# Side-chain swaps in an antibody Fv modelled against GD24071

The starting design was an antibody Fv placed against a helix and a neighbouring strand of GD24071, a protein from the fly group Cyclorrhapha. All structures and binding effects here were predicted by computation, and experiments might show otherwise.

Target, possibly a single domain: MQNASQNYFQRLKRRMTRLFVTTRWDDTIKRLMGTIERLGGYTCKFGDDGVVTVSTVDRNKLRLVFKAHIIEMDGKILVDCRLSKGCGLEFKRRFIKIKNALEDIVLKGPTTWPIAIATNSVP

Starting Fv: VH: QVQLQQSGSELVRPGASVKLSCKASGYTFTSHFMHWVKQRPGQGLEWIGTILPGRGFTYYDEKFKNKATLTVDTSSSTAFMQLSSLTSEDSAVYFCTRLVYTSDGKQYFDYWGQGTLVTVSA VL: QAVVTQESALTTSPGETVTLTCRSSTGAVADRHFVNWVQEKPDHFFTGLIGDTNYRVPGVPARFSGSLIGHKAALTITGAQTEDESVYFCALMRGFDIVFGGGTKLTVL

Predicted complex (target, then binder):
Amino acid sequence: MQNASQNYFQRLKRRMTRLFVTTRWDDTIKRLMGTIERLGGYTCKFGDDGVVTVSTVDRNKLRLVFKAHIIEMDGKILVDCRLSKGCGLEFKRRFIKIKNALEDIVLKGPTTWPIAIATNSVP
Amino acid sequence: QVQLQQSGSELVRPGASVKLSCKASGYTFTSHFMHWVKQRPGQGLEWIGTILPGRGFTYYDEKFKNKATLTVDTSSSTAFMQLSSLTSEDSAVYFCTRLVYTSDGKQYFDYWGQGTLVTVSA
Amino acid sequence: QAVVTQESALTTSPGETVTLTCRSSTGAVADRHFVNWVQEKPDHFFTGLIGDTNYRVPGVPARFSGSLIGHKAALTITGAQTEDESVYFCALMRGFDIVFGGGTKLTVL
Repeated sequence: MQNASQNYFQRLKRRMTRLFVTTRWDDTIKRLMGTIERLGGYTCKFGDDGVVTVSTVDRNKLRLVFKAHIIEMDGKILVDCRLSKGCGLEFKRRFIKIKNALEDIVLKGPTTWPIAIATNSVP
Repeated sequence: QVQLQQSGSELVRPGASVKLSCKASGYTFTSHFMHWVKQRPGQGLEWIGTILPGRGFTYYDEKFKNKATLTVDTSSSTAFMQLSSLTSEDSAVYFCTRLVYTSDGKQYFDYWGQGTLVTVSA
Repeated sequence: QAVVTQESALTTSPGETVTLTCRSSTGAVADRHFVNWVQEKPDHFFTGLIGDTNYRVPGVPARFSGSLIGHKAALTITGAQTEDESVYFCALMRGFDIVFGGGTKLTVL
């Protein structure tokens, strides 16, 4: 479990598309899907596995699929978005738009994601 | 053999409440969405809402948010819908139905209960 | 306030191909609507036929197929049989909301 050095690079990449939020688990799901619907151009569903699956077609007419896992951690709710198919840069662009539209529920700490990555030594 | 067995017909007065049941068998009750649907003659089908029993997730159509309450009893594999403040507009047949979500993201209704007739009469 | 519209009634004959349609008041029907088709037989005997536009529910006869045609969803019965005389509902999904059509009564003579 704690031998993260082998997967350190992969774990850091995934952390760039994570949000802690102030809303309860069920409200977070409803808010996320409502936001994605309002942004438009997405196919979005919430499965019985508790995963929100989002798909679209990127600027290059290629399929883009990512999954949001809504995880309860230490009294907080984590939205962990992971690319399933498609271009990583296009995924990150879409994630940023979604994060900005959810800004009112995002937990704002002393360390933002870019700062946390820049200041984090090897754990 | 998946089965959804609904409770019997209800004759109720305006202003009262009623609680309908849907007993599931033949599958893992906690792992599938259960949906509720209203059918009035000439009105087609109206979706009421859904519940995911394992997590207690509920979502309602806007028209039913203040009318219907979905609950479950996981020990008996039974879903419930309570209808409150009944009026003649609530007279209908009510169905429970299972939505299946495959591993590759397909979703479909498959099994439906036999329906419960609710008649609201002064 | 999406309204989902279907033909109220259609008539066909055994062996014929018939297509039922499903349209939305808010725009073209697309894959993002995860169209479902459901069959109702007397008395209130419902079964699922199609999900996700064209995915046949396990156990449904191969003569039933789903598609998108133009701006509408379509249910096609290739080689209709007398037991296909039923009411057919489509459903469109939007976010968590599901909107059913009014139903098409299919008569097989």

Numbering runs sequentially along each chain rather than following an antibody scheme. Antibody residues are marked VH or VL, and unmarked residues belong to the target.

VH Phe57 and VL Phe96 lay against a largely hydrophobic patch formed by Trp25, Ile29 and Met33 of the helix and Phe46 of the strand. Around it, CDR-H2 met Lys30, CDR-H3 followed the strand, and salt bridges joined VL Asp52 to Lys45 and VL Arg94 to Glu37. Each variant was built on the best design so far, called the working design, and compared with it.

## VH F33P/L52R

VH Phe33 in CDR-H1 had packed against Phe46, Gly47 and Asp48, and VH Leu52 in CDR-H2 against Asp48. Swapping both gave a better predicted binder, which became the working design.

VH Pro33 made no steady contact, and VH Tyr101 lost touch with Asp48. VH Arg52, however, packed on Phe46 and hydrogen-bonded to the backbone of Phe46 and Gly47. Its guanidinium group plausibly suited the exposed strand backbone, although neither swap could be credited alone.

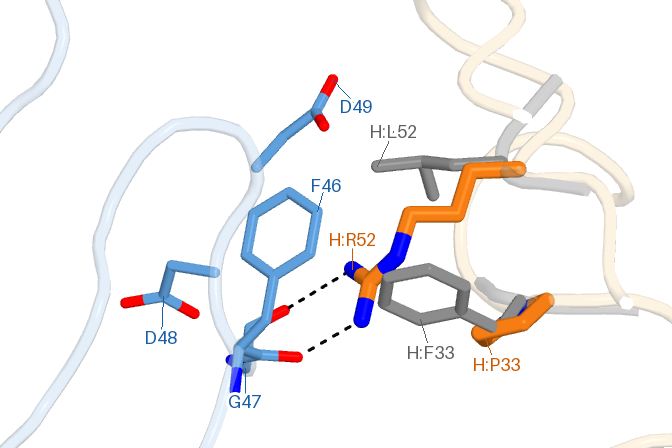
VH F33P/L52R near Phe46, Gly47, Asp48 and Asp49, with old side chains in gray, new ones in orange and target residues in blue. Throughout, dashed lines are the polar contacts of just the one model drawn; a bond that most other predictions lack is treated as absent in the text.

## VH Y59L

VH Tyr59 in CDR-H2 rested against Lys30. Leucine here was predicted to diminish binding sharply, and tyrosine stayed. The variant could not be placed reliably on the target. A flat ring may support the long lysine side chain better than a shorter, branched group.

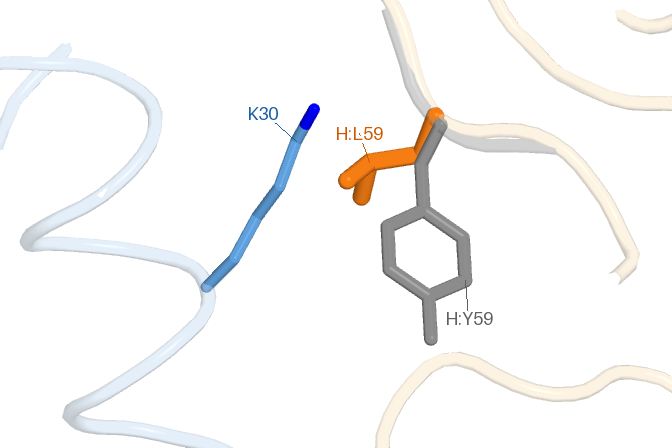
VH Y59L beside Lys30, with the variant laid onto the earlier design's pose.

## VH G105A

VH Gly105 in CDR-H3 formed a backbone hydrogen bond with Lys45. Alanine left predicted binding essentially unchanged and was not adopted. The bond persisted, as it needed no side chain. Lys45 also picked up packing from VH Gln107 and regained its salt bridge to VL Asp52, without evident benefit.

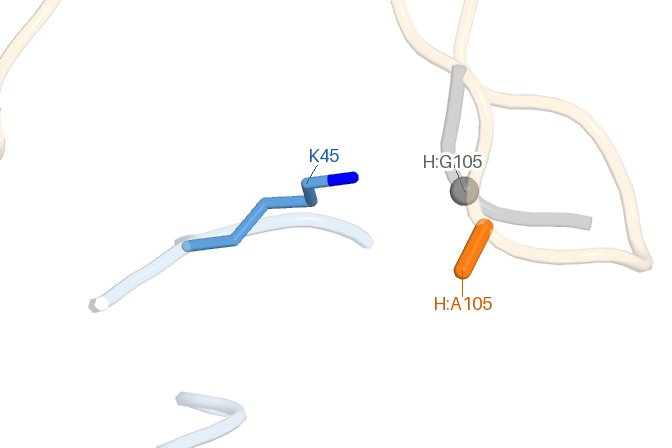
VH G105A beside Lys45.

## VH R52K

Lysine replaced VH Arg52, which had bonded to the backbone of Phe46 and Gly47. The result was a far poorer predicted binder with an uncertain pose, and it was discarded. Positive charge alone was apparently insufficient, perhaps because lysine's single amine cannot reproduce arginine's broad, planar set of hydrogen-bond donors.

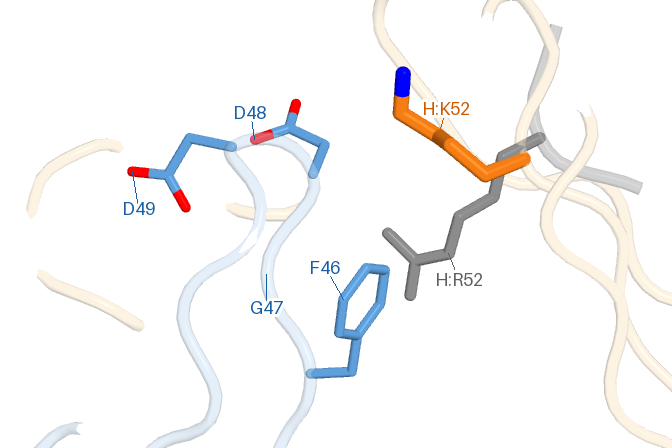
VH R52K near Phe46, Gly47, Asp48 and Asp49.

## VH R52Y

This variant put tyrosine in place of VH Arg52, against the same stretch of strand. The swap was predicted to diminish binding, so arginine remained. VH Tyr52 packed on Phe46 and Asp48 but made neither backbone bond, and VL Phe96 lost contact with Lys30. Ring packing seemed only a partial substitute for those bonds.

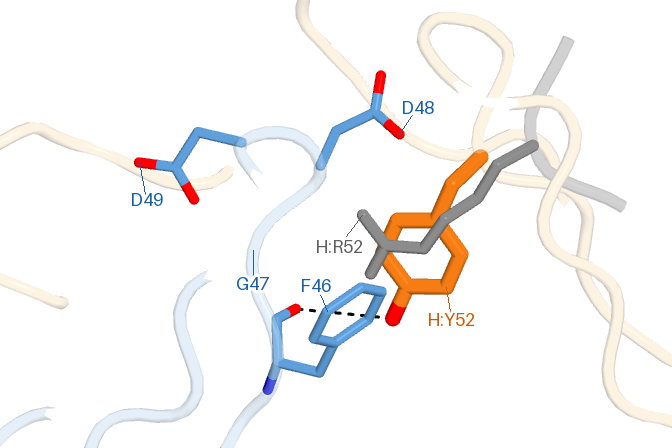
VH R52Y near Phe46, Gly47, Asp48 and Asp49.

## VH R52V/Y59F

Valine replaced VH Arg52 at the strand, while phenylalanine replaced VH Tyr59 at Lys30. Together they were predicted to diminish binding greatly and were dropped. No dependable pose emerged. Valine's side chain cannot donate hydrogen bonds, which could account for the loss, but the effect of removing the tyrosine hydroxyl was not isolated.

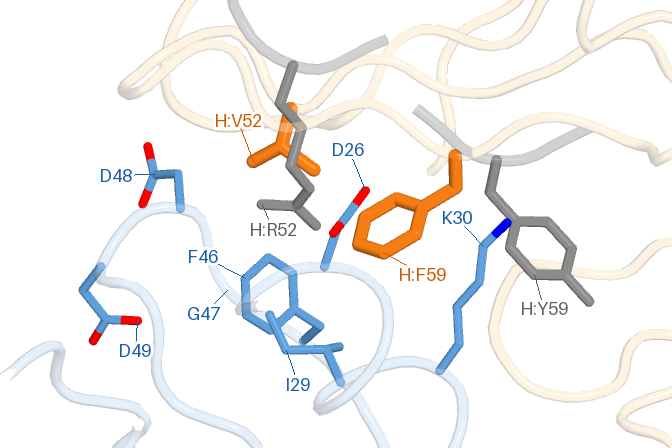
VH R52V/Y59F with target residues including Lys30, Phe46 and Gly47.

## VH F57L

VH Phe57 in CDR-H2 spanned helix and strand, touching Trp25, Asp26, Ile29, Lys30 and Phe46. With leucine, the Fv was a much poorer predicted binder, and phenylalanine was retained. The variant's placement was uncertain. Leucine, though hydrophobic, was probably too small to cover so wide a surface.

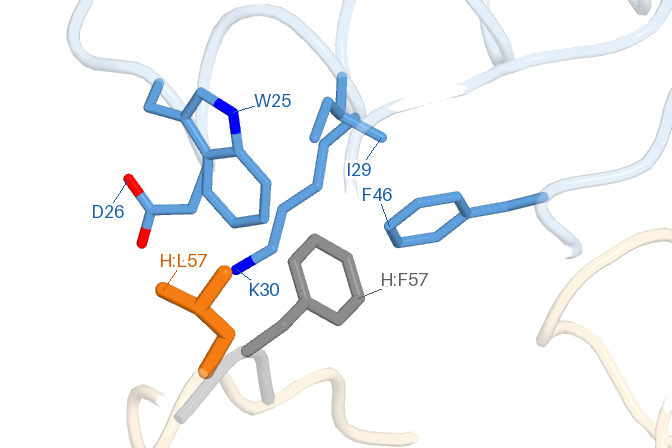
VH F57L among Trp25, Asp26, Ile29, Lys30 and Phe46, with the variant laid onto the earlier design's pose.

## VH R55I

In the working design, VH Arg55 of CDR-H2 lay against Trp25 and the loop residue Asp49. Isoleucine was predicted to diminish binding severely and was rejected. The model settled on no clear pose. A long, cationic side chain likely suited this meeting of an aromatic ring and a carboxylate, and isoleucine offered neither reach nor charge.

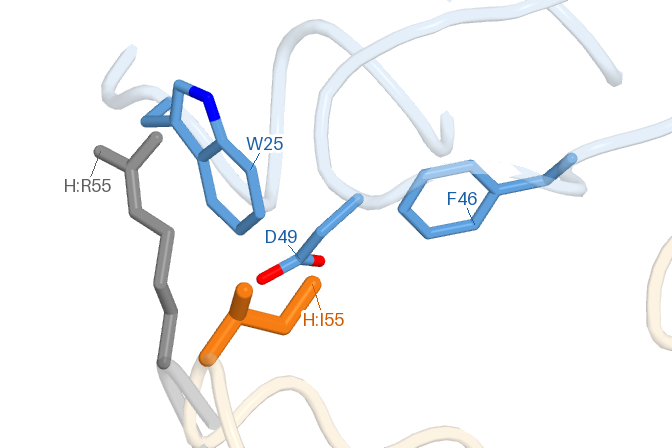
VH R55I near Trp25, Phe46 and Asp49, with the variant laid onto the earlier design's pose.

## VH R52W

Tryptophan replaced VH Arg52 at its contact with Phe46 and Gly47. This made a poorer predicted binder, and the working design stood. Like tyrosine, VH Trp52 packed on Phe46 and Asp48 without bonding to the strand backbone. VH Thr58 also lost its backbone hydrogen bond with Lys30, and VL Arg32 left Thr43, suggesting that the bulky ring shifted the fit.

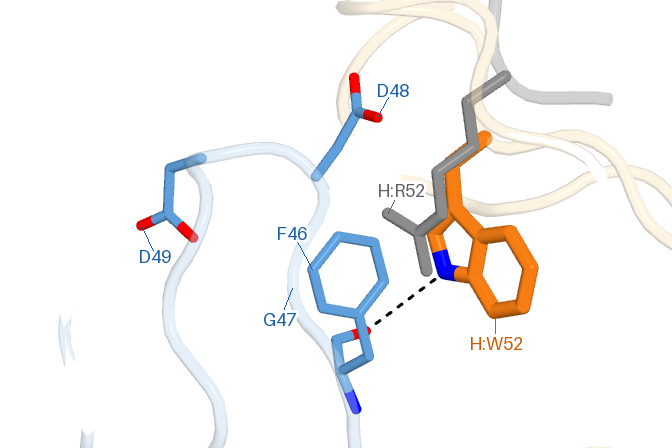
VH R52W near Phe46, Gly47, Asp48 and Asp49.

## VH Y101F/VL R94T

VH Tyr101 in CDR-H3 packed on Gly47, and VL Arg94 in CDR-L3 both packed and formed a salt bridge with Glu37. The double swap was predicted to diminish binding and was not kept.

VH Phe101 still touched Gly47, VL Thr94 still touched Glu37, and VL Phe34 gained contact with Cys44, but the salt bridge was gone. That lost charge pair was the likelier cause, though the swaps were not tested separately.

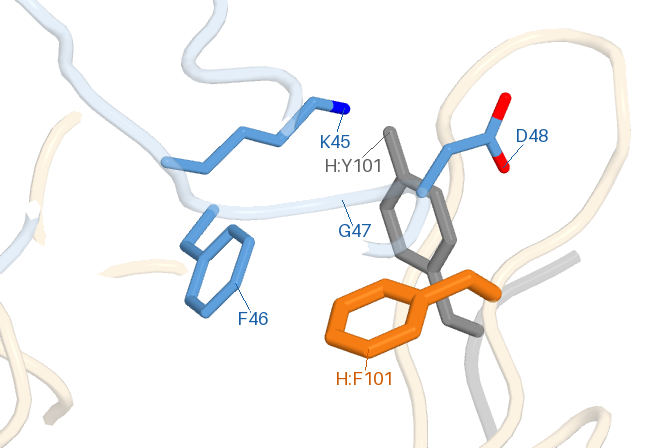
VH Y101F near Lys45, Phe46, Gly47 and Asp48.

## VH R55Y

Tyrosine took the place of VH Arg55 beside Trp25 and Asp49. The variant was a far poorer predicted binder, lacked a trustworthy pose and was set aside. Since an aromatic side chain fared badly, as an aliphatic one had, the position probably depended on arginine's charge or flexible reach.

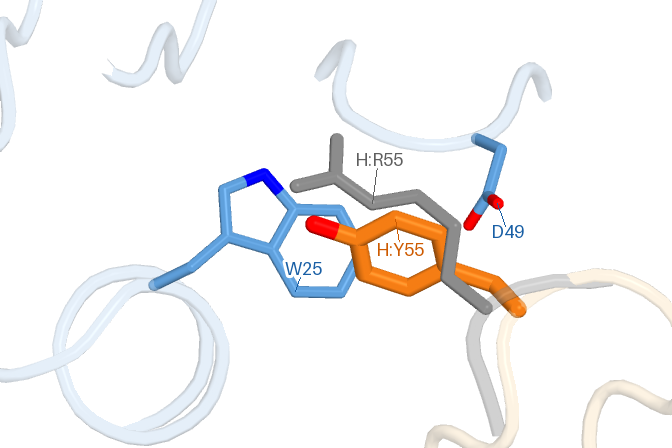
VH R55Y near Trp25 and Asp49, with the variant laid onto the earlier design's pose.

## VL F96V

VL Phe96 in CDR-L3 packed against Ile29, Lys30, Met33 and Phe46. Valine was predicted to diminish binding steeply, so it was not carried forward. The pose became uncertain, possibly because this short, beta-branched side chain could not reach far enough into the hydrophobic patch.

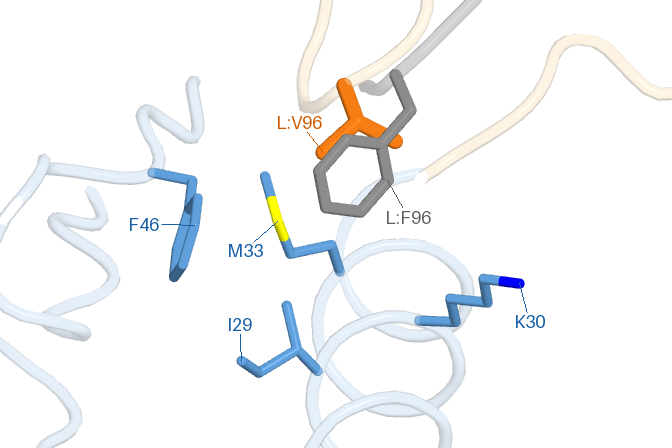
VL F96V near Ile29, Lys30, Met33 and Phe46.

## VL F96L

Leucine replaced VL Phe96 on the same patch between helix and strand. The swap was predicted to boost binding and entered the working design.

VL Leu96 gave up Ile29 but kept Lys30, Met33 and Phe46. One carbon longer than valine and more adaptable than a ring, it may have fitted the space more comfortably. Contacts from VH Gln107 and VL Asp52 to Lys45 also appeared, although they had brought no gain with VH G105A.

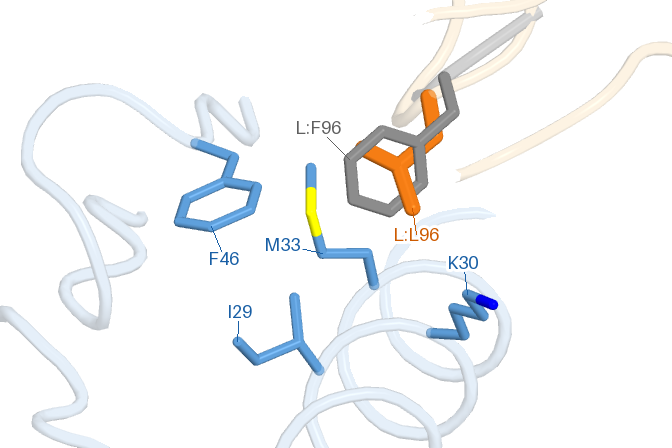
VL F96L near Ile29, Lys30, Met33 and Phe46.

## VH G54R

VH Gly54 in CDR-H2 only grazed Asp49. With arginine, the Fv was neither a clearly better nor a poorer predicted binder, and glycine stayed. VH Arg54 formed a salt bridge with Asp49, while VH Arg55 lost a backbone hydrogen bond with that residue. The two changes may have cancelled.

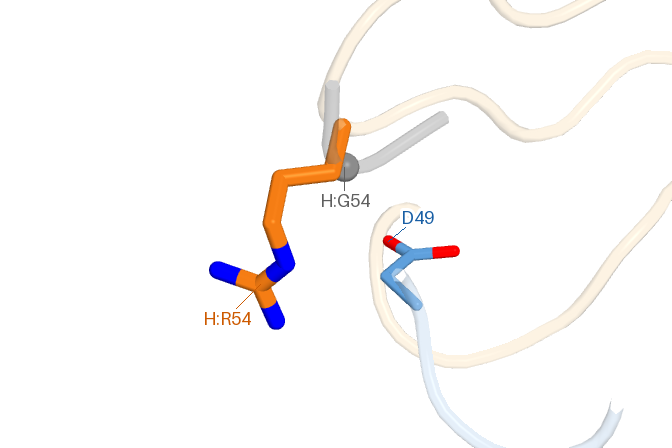
VH G54R beside Asp49.

## VL H33Y

VL His33 in CDR-L1 had no steady contact with the target. Tyrosine there yielded a better predicted binder and was adopted. VL Tyr33 made no steady contact either, and neighbouring VL Arg32 lost its packing on Thr43. The contacts did not explain the gain, though an indirect effect on the loop was possible.

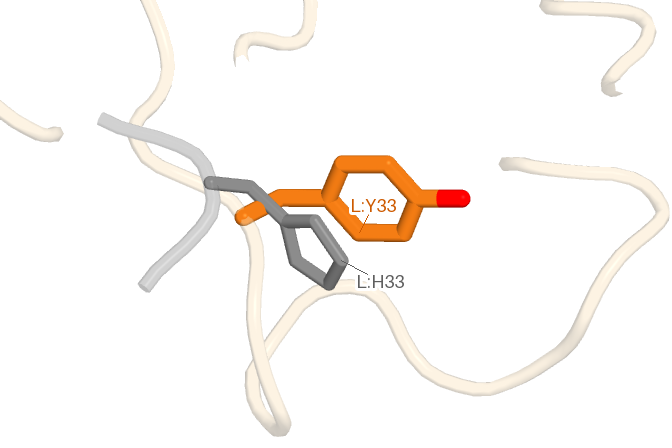
VL H33Y, with no target residue close enough to be drawn.

## The resulting design

The best design carried VH F33P/L52R and VL H33Y/F96L. It was a far better predicted binder than the starting Fv, with a confidently modelled interface. In that model, VH Arg52 also formed a salt bridge with Asp49, and VH Arg55 formed one with Glu72.

Final Fv: VH: QVQLQQSGSELVRPGASVKLSCKASGYTFTSHPMHWVKQRPGQGLEWIGTIRPGRGFTYYDEKFKNKATLTVDTSSSTAFMQLSSLTSEDSAVYFCTRLVYTSDGKQYFDYWGQGTLVTVSA VL: QAVVTQESALTTSPGETVTLTCRSSTGAVADRYFVNWVQEKPDHFFTGLIGDTNYRVPGVPARFSGSLIGHKAALTITGAQTEDESVYFCALMRGLDIVFGGGTKLTVL

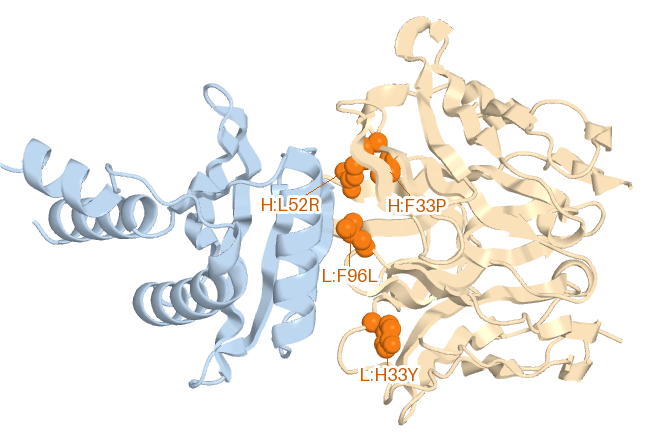
The whole final complex, with the target in pale blue, the binder in pale orange and side chains that differ from the start as orange spheres.

## What the predictions favor against GD24071

The predictions favored covering the hydrophobic patch with closely fitted side chains: phenylalanine at VH 57 across Trp25, Ile29 and Phe46, and leucine at VL 96 against Met33 and Phe46. Tyrosine was preferred at VH 59, beside Lys30. Leucine at VH 57 or VH 59 and valine at VL 96 were swaps to avoid.

Around the patch, they favored arginine at VH 52 for the backbone of Phe46 and Gly47, and at VH 55 for Trp25 and the nearby acidic residues. Lysine or aromatic rings at VH 52, and isoleucine or tyrosine at VH 55, were poor substitutes. More tentatively, they supported keeping VL Arg94 opposite Glu37.

Lys45 was held by CDR-H3 and VL Asp52, but extra contacts there or at Asp49 did not by themselves raise predicted binding. Tyrosine at VL 33 was favored without any steady contact, so positions just outside the interface also merited attention.